# Tuning a minibinder against a VapC family toxin

The starting design was a 94-residue minibinder, modelled against a VapC family toxin from a type II toxin-antitoxin system.

Target: MKRLRSLTLDSNIFISEVKGDETYSDECGALISRIGVNFFLVEPALVLTEVGNAVGRNINLKAAEEEVDALLRMISVLIPCDKGFCVKAGLTGVEYDVYSADSLYLQAAISFKSVLVSLDEEFINKIKAKEPPIEVYHVKDFPYQQS

Starting design: MSEEELELLKFALESMESASERLEFLLLYVLTQSGDDEELFNRLAQFADEHLGVKVVKISENVYAAQIPGEEPVYAERRGDEVFELTEEEAEEQ

Predicted structure:
Amino acid sequence: MKRLRSLTLDSNIFISEVKGDETYSDECGALISRIGVNFFLVEPALVLTEVGNAVGRNINLKAAEEEVDALLRMISVLIPCDKGFCVKAGLTGVEYDVYSADSLYLQAAISFKSVLVSLDEEFINKIKAKEPPIEVYHVKDFPYQQS
Amino acid sequence: MSEEELELLKFALESMESASERLEFLLLYVLTQSGDDEELFNRLAQFADEHLGVKVVKISENVYAAQIPGEEPVYAERRGDEVFELTEEEAEEQ
């Protein structure tokens, strides 16, 4: 019997897993390993830009290309950041008092009722303060690690 | 359902390679969006039939199915706020 669930990850989850030397890198890796087993991964297309750029700057271009390719294989739903989606996300970001890039992840999660996970405590706290229609966690508090 | 939400759902389904993945995701979407709101479920099911060519039906108290003509159906069970994929045998036992 297989539980079905959607998951939206902030780019910092992928970046921390690749770097491997951060406080929550192991937790990020454990979460990522569950994709395709228990979760449909739903992401705004911006995630490709953010992960590619960060991996490239922290490691090199070849590592960035490999990571973006791996990410594309993991993503079940890659939401284009077109005019309509970006406008809706921007307005949602105003409602939750979050920055523009963060708004795209939040809107992706709201649109598909995904569990949203991030390492950014300020982002998470701002969302939770407004009683969001989705579950939101820091990776350290993610409750579905073994399901 | 808004026009923007419809376009996103159609895009999501077209992004998936297999019919079974598309049916699983659609069932997940319909069940999580509707929750225990039967009117919303019926509207989403009608929408899936008319605009996506997918029949979404309630089989029993907690068991649902999605099917594209000519493909094997996918079954799911709602347990509170969670959704579980079932085999055909498991769906028949419910």
């Amino acid at each position: 019997m297989k539980r079905l669930r959607s998951l939206t990850l902030d780019s910092n989850i992928f970046i921390s897993e690749v770097k491997g030397d951060e406080t929550y890198s192991d937790e990020c890796g454990a979460l990522i390993s569950r994709i395709g087993v228990n979760f449909f991964l739903v992401e705004p297309a911006l995630v490709l830009t953010e992960v590619g750029n960060a991996v490239g700057r922290n490691i090199n271009l070849k590592a960035a290309e490999e990571e973006v390719d791996a990410l594309l294989r993991m993503i079940s739903v890659l939401i284009p950041c077109d005019k309509g989606f970006c406008v809706k996300a921007g307005l949602t970001g105003v409602e939750y008092d979050v920055y523009s890039a963060d708004s795209l992840y939040l809107q992706a999660a709201i649109s598909f009722k995904s569990v949203l996970v991030s390492l950014d405590e300020e982002f998470i706290n701002k969302i939770k303060a407004k009683e969001p229609p989705i579950e939101v966690y820091h990776v350290k508090d993610f409750p579905y690690q073994q399901s | 359902m808004s026009e923007e939400e419809l376009e996103l759902l159609k895009f999501a389904l077209e992004s998936m390679e297999s019919a079974s993945e598309r049916l699983e995701f659609l069932l997940l979407y319909v069940l999580t969006q509707s929750g225990d709101d039967e009117e919303l479920f019926n509207r989403l099911a009608q929408f899936a039939d008319e605009h996506l060519g997918v029949k979404v039906v309630k089989i029993s108290e907690n068991v649902y199915a999605a099917q594209i003509p000519g493909e094997e159906p996918v079954y799911a069970e709602r347990r509170g706020d969670e959704v579980f994929e079932l085999t055909e045998e498991e769906a028949e036992e419910q």

The binder's first two helices lay across a hydrophobic patch. F25 touched target F40, V77 and F112, surrounded by L8, A12, M16, L28 and Y29. Binder strand 4 ran along the target's N-terminus, with V83 and E85 making backbone hydrogen bonds to target L4 and K2. Salt bridges joined E82 to target R3 and R5, and E5 to target K88.

All structures and outcomes here were computed, and none was tested by experiment. Each step mutated the best design so far, called the template, and was compared with it. Residues belong to the binder unless marked as the target's.

## 1. F25N

The predicted binding outcome for F25N, relative to the starting design, was a large loss. The phenylalanine in helix 2 had spanned target F40, V77 and F112, and with asparagine the binder had no reliable placement. A small polar amide probably could not replace a ring on this greasy surface.

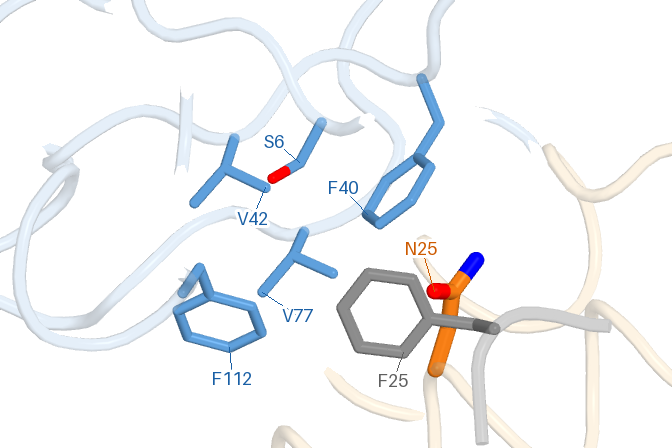
F25N near target F40, V77 and F112, with the old side chain gray, the new one orange and target residues blue. Dashes in these pictures mark polar contacts in a single prediction; the discussion ignores those that don't recur across predictions.

## 2. F84Y

The computed verdict on F84Y was essentially unchanged binding. Either ring, on strand 4, rested against target M1 and R3, so the added hydroxyl apparently offered little. E82 lost its salt bridge to target R5, and the starting design remained the template.

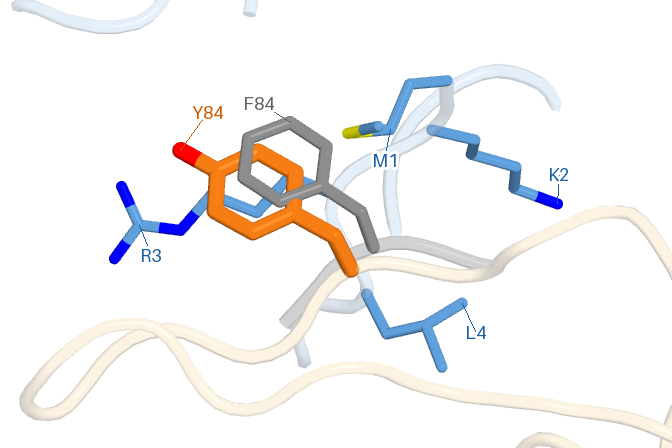
F84Y beside target M1, K2, R3 and L4.

## 3. E82D

For E82D, the computation gave tighter binding. Aspartate on strand 4 kept the salt bridges to target R3 and R5 but gave up glutamate's packing against that R3. The contacts alone did not explain the gain, though a shorter side chain may sacrifice less freedom when it pairs with arginines. E82D entered the template.

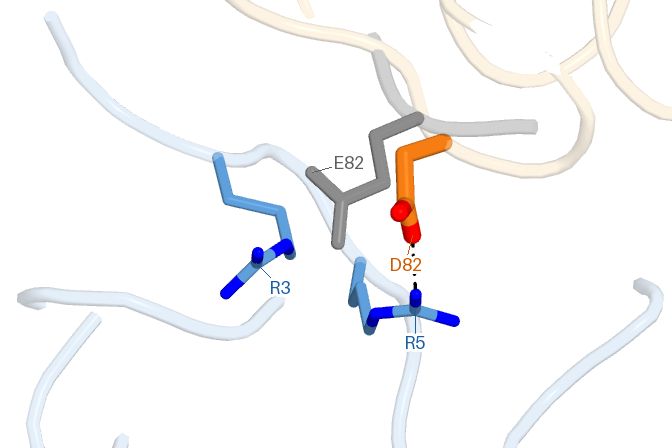
E82D with target R3 and R5.

## 4. Q33Y

Against the new template, Q33Y was predicted to be a wash. Glutamine in helix 2 had hydrogen-bonded to the backbone of target S111, whereas tyrosine only grazed target K113. D82 gained packing on target R3, which may have offset the lost bond. The mutation was not kept.

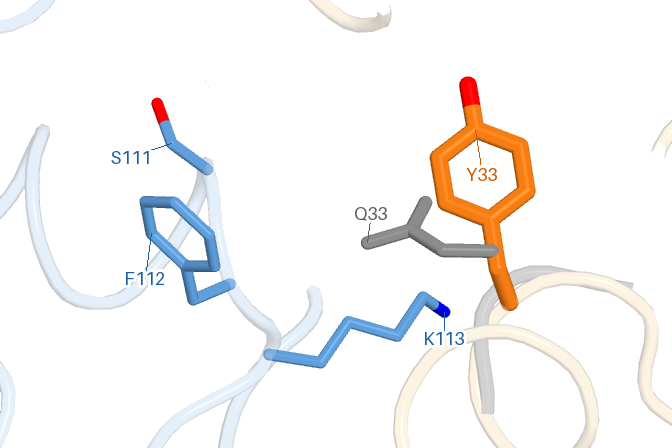
Q33Y near target S111, F112 and K113.

## 5. E21R+E24Q

The modelled verdict on E21R+E24Q, both in helix 2, was greatly improved binding. E21 had hardly reached target F40. Arginine lay against target G36 and F40 and hydrogen-bonded to the backbone of target F39. Q24 preserved glutamate's contact with target F40, and L8 picked up target V77.

Arginine's long stem can cover a ring while its tip donates hydrogen bonds, and removing acids from a hydrophobic rim may also have helped. Neither mutation was tested alone, and both joined the template.

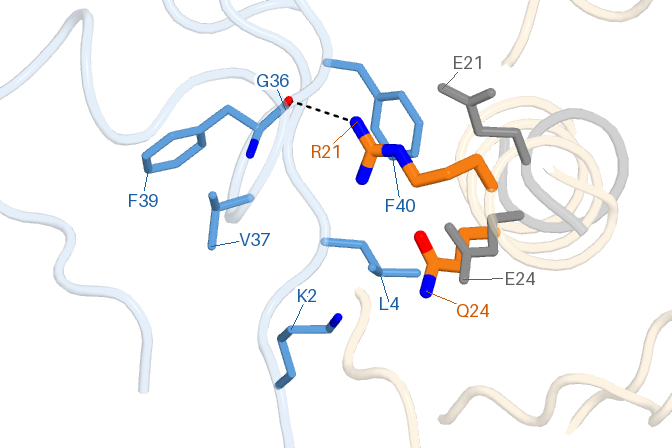
E21R+E24Q around target G36, F39 and F40.

## 6. D81N+D82E

Binding computed for D81N+D82E was weaker. Loop position 81 made no lasting target contact with either residue. Glutamate at 82 still paired with target R3 and R5, and even avoided aspartate's close approach to the like charge of target E135. The contacts thus left the loss unexplained, although it agreed with step 3.

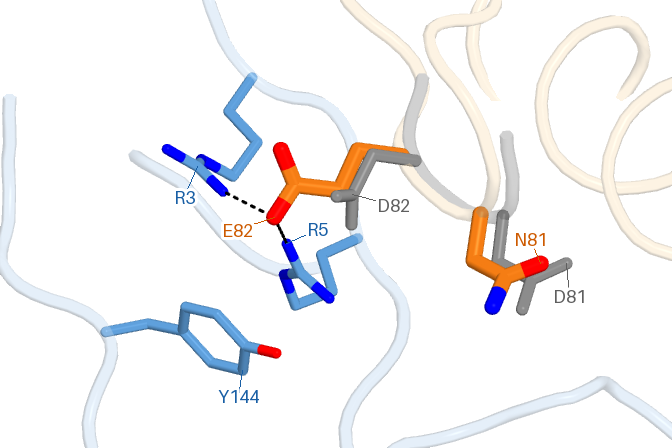
D81N+D82E near target R3, R5 and Y144.

## 7. Q33Y

The predicted outcome for Q33Y, now on the template carrying R21 and Q24, was a loss. The hydrogen bond to target S111 disappeared again, and tyrosine found no stable partner. F11, A12 and M16 gained contacts, but L8 left target V77 and V83 stopped packing on target L4. Set beside step 4, this suggested that a mutation's cost can depend on its background.

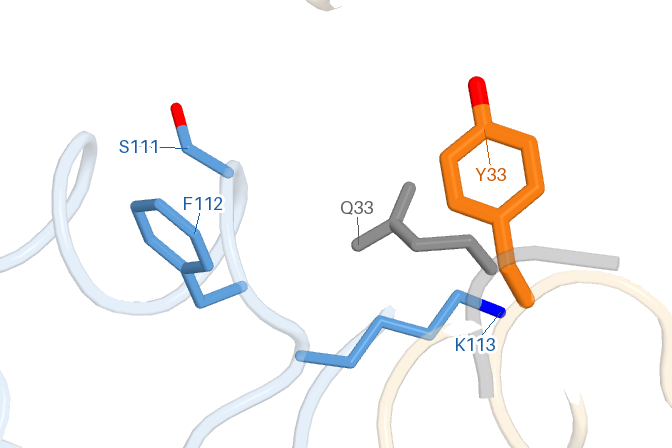
Q33Y beside target S111, F112 and K113.

## 8. A12E+R21P

The verdict on A12E+R21P was sharply reduced predicted binding. In helix 1, E12 retained alanine's contact with target V77 and added a hydrogen bond to the backbone of target L78. Proline lost arginine's bond to target F39 and merely brushed target F40. M16 also left target F40, and F25 left target F112. New hydrogen bonds from E5 and T32 did not rescue the design. Losing arginine, straining helix 2 or placing an acid on the patch could each have contributed.

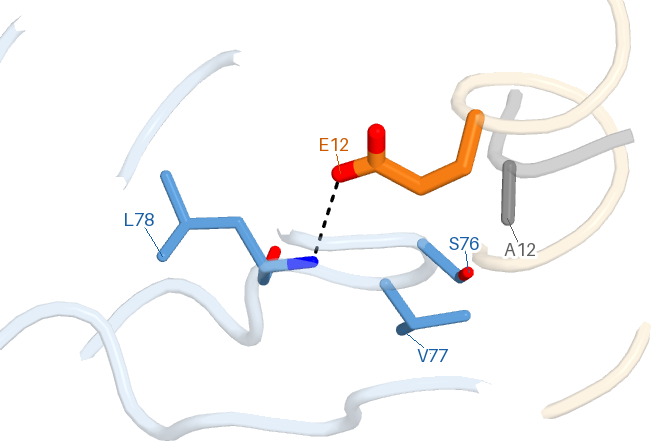
A12E near target S76, V77 and L78.

## 9. F25Y+L28F+F84N+L86I

For F25Y+L28F+F84N+L86I, computed binding was much weaker. The binder shifted, and Y25 touched target F40 but no longer target V77 or F112. F28 added target S6 to leucine's contacts, N84 stayed on target M1 and R3, and I86 let go of target M1. L8 and A12 also lost their hold on the patch. Bulkier residues at 25 and 28 may have pushed the helices out of place, but no single cause was isolated.

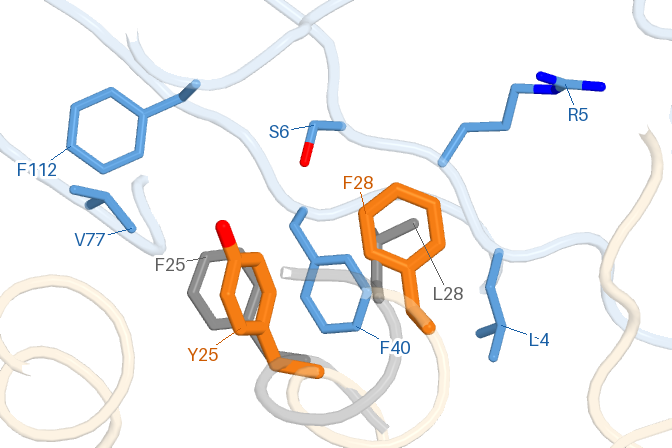
L28F and F25Y among target L4, R5, S6, F40, V77 and F112.

## 10. F25D+Q33H

The modelled outcome for F25D+Q33H was a heavy loss. No dependable bound arrangement emerged, so the new side chains' contacts could not be read. Given step 1, the likelier culprit was aspartate, which put a charge where the ring had met target F40, V77 and F112.

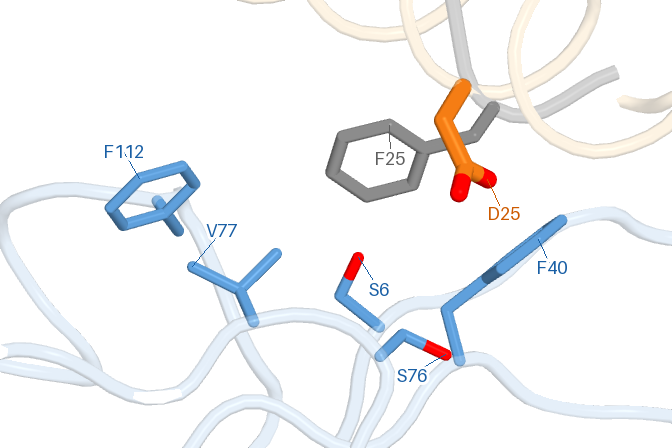
F25D laid onto the template's pose, near target F40, V77 and F112.

## 11. A12Y+L86Q

The predicted verdict on A12Y+L86Q was greatly reduced binding. Tyrosine kept alanine's contact with target V77 and reached target L78, hydrogen-bonding to its backbone. In the loop after strand 4, Q86 scarcely touched target M1, where leucine had packed. E5 and L28 gained contacts, but M16 left target F40, as in step 8. A large residue at 12 may have displaced its neighbors, though L86Q could have shared the blame.

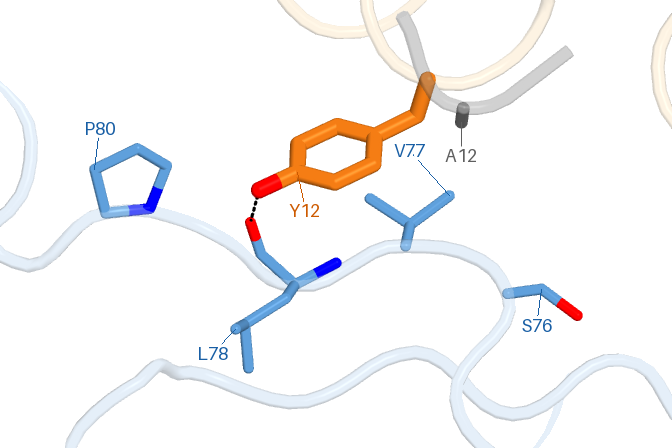
A12Y beside target S76, V77, L78 and P80.

## 12. Q24M+Q33L+F84Y+E90Y

Binding computed for Q24M+Q33L+F84Y+E90Y was far weaker. M24 added target L4 to its contacts, and Y84 added target K2. L33 traded the hydrogen bond to target S111 for packing on target K113, while Y90 lost glutamate's faint contact with target M1. F11, A12 and F25 gained packing, but L8 left target V77, M16 left target F40, and D82 lost its salt bridge to target R3. The extra packing apparently could not make up for these losses.

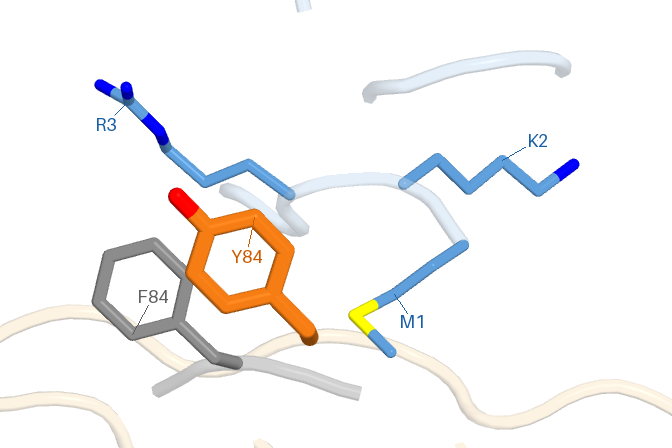
F84Y with target M1, K2 and R3.

## 13. D82E

The predicted outcome for D82E alone was a loss. Glutamate kept the salt bridges to target R3 and R5, packed on that R3 and avoided target E135. F11, A12 and T32 gained contacts, while L8 left target V77. The contacts again offered no clear reason, but this reversal confirmed the computed preference for aspartate and showed that D81N was not needed for a loss like that in step 6.

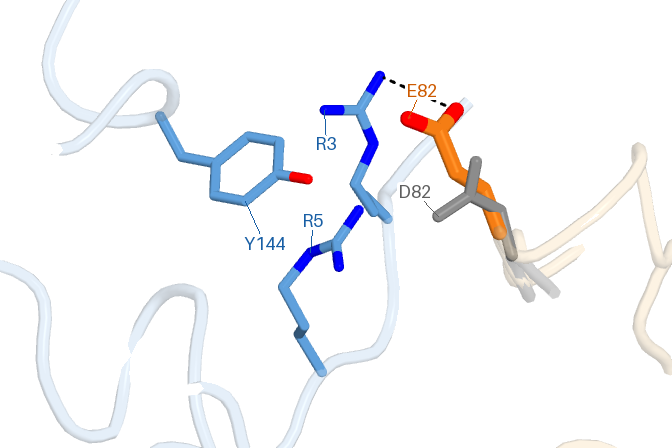
D82E near target R3, R5 and Y144.

## 14. M16F+F25Y+L86F+E90L

The computed verdict on M16F+F25Y+L86F+E90L was severely reduced binding. The binder could not be placed with confidence. M16 and F25 had both rested on target F40, while L86 and, faintly, E90 had touched target M1. Crowding around target F40 was plausible, and F25Y had also featured in step 9, but it was never tested alone.

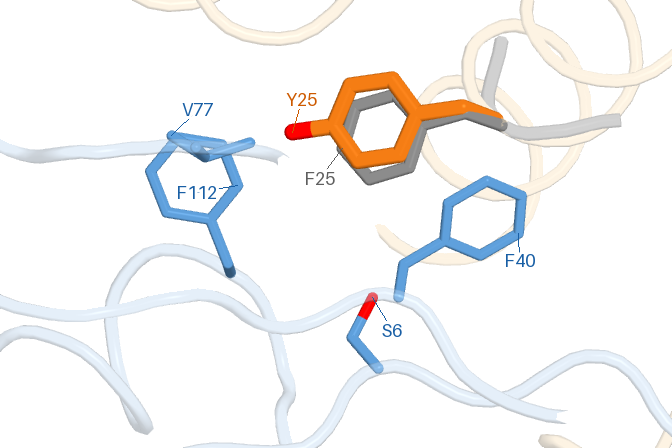
F25Y overlaid on the template's pose, with target S6, F40, V77 and F112.

## 15. A12V+L28E

For A12V+L28E, the model gave much weaker binding. It settled on no trustworthy pose. Leucine had fitted against target L4, R5 and F40, and glutamate would bring a charge into largely nonpolar surroundings, despite the nearby arginine. Branched valine may also have fitted poorly against target V77.

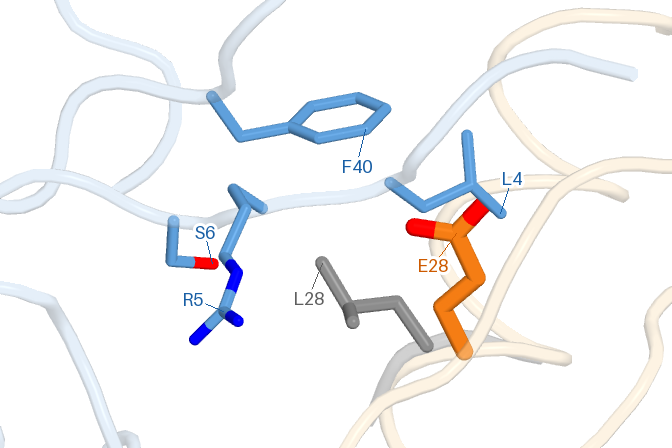
L28E placed on the template's pose, near target L4, R5, S6 and F40.

## 16. E5D+A19P+Q33H+I68L

The predicted outcome for E5D+A19P+Q33H+I68L was a gain. D5 preserved the salt bridge to target K88, and positions 19 and 68 had no persistent target contact before or after. Histidine kept the hydrogen bond to the backbone of target S111 while adding packing on target F112 and K113. F11, A12 and F25 gained contacts with target P80, F112 and V42, respectively, and L8 left target V77.

A compact ring that also donates a hydrogen bond plausibly suited this edge, but the credit belonged to the group. All four mutations were kept.

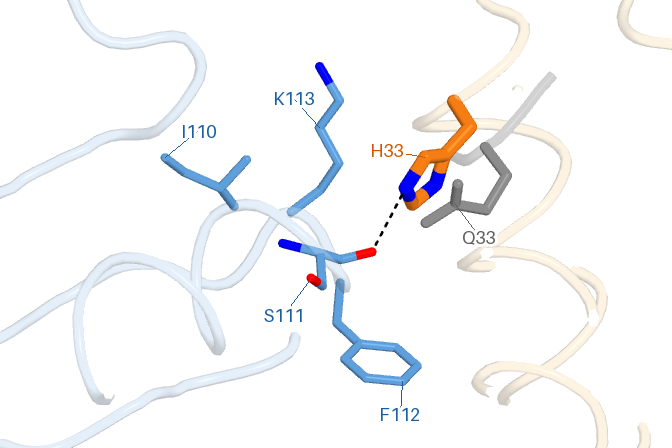
Q33H beside target I110, S111, F112 and K113.

## The resulting design

The best design carried E5D+A19P+E21R+E24Q+Q33H+I68L+E82D.

Final sequence: MSEEDLELLKFALESMESPSRRLQFLLLYVLTHSGDDEELFNRLAQFADEHLGVKVVKISENVYAAQLPGEEPVYAERRGDDVFELTEEEAEEQ

It was predicted to bind far better than the start, with a confidently modelled interface. In this model, R21 still lay on target F40 but hydrogen-bonded to target S76.

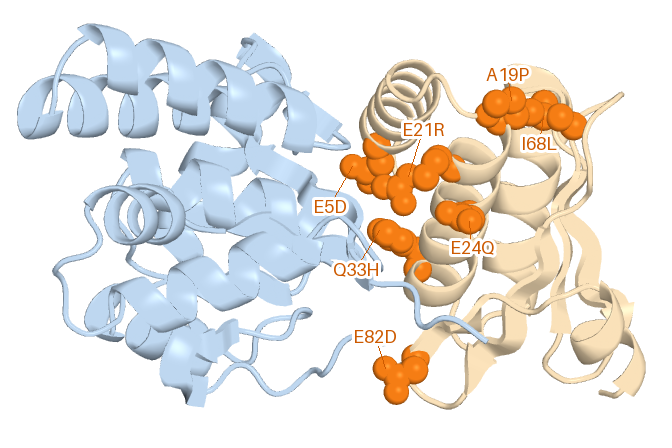
The final complex, with the target pale blue, the binder pale orange and side chains that differ from the start as orange spheres.

## What this target wants

The predictions favored hydrophobic cover over target F40, V77 and F112, centered on phenylalanine at binder position 25 and supported by L28, M16 and a small A12. Every variant that changed one of these fared much worse, although only F25N was isolated. That argued against both polar replacements and extra bulk there.

At the rim, the predictions favored R21 together with neutral Q24, and a side chain at 33 able to hydrogen-bond to the backbone of target S111. Histidine and glutamine made that bond, whereas tyrosine and leucine did not. An acid at 5 paired with target K88.

Along the target's N-terminus, the favored designs kept the backbone pairing of V83 and E85, phenylalanine at 84 (tyrosine was about equal on its own), and L86 against target M1. Facing target R3 and R5, aspartate at 82 was preferred to glutamate. Added contacts that came at the expense of the central packing were not rewarded.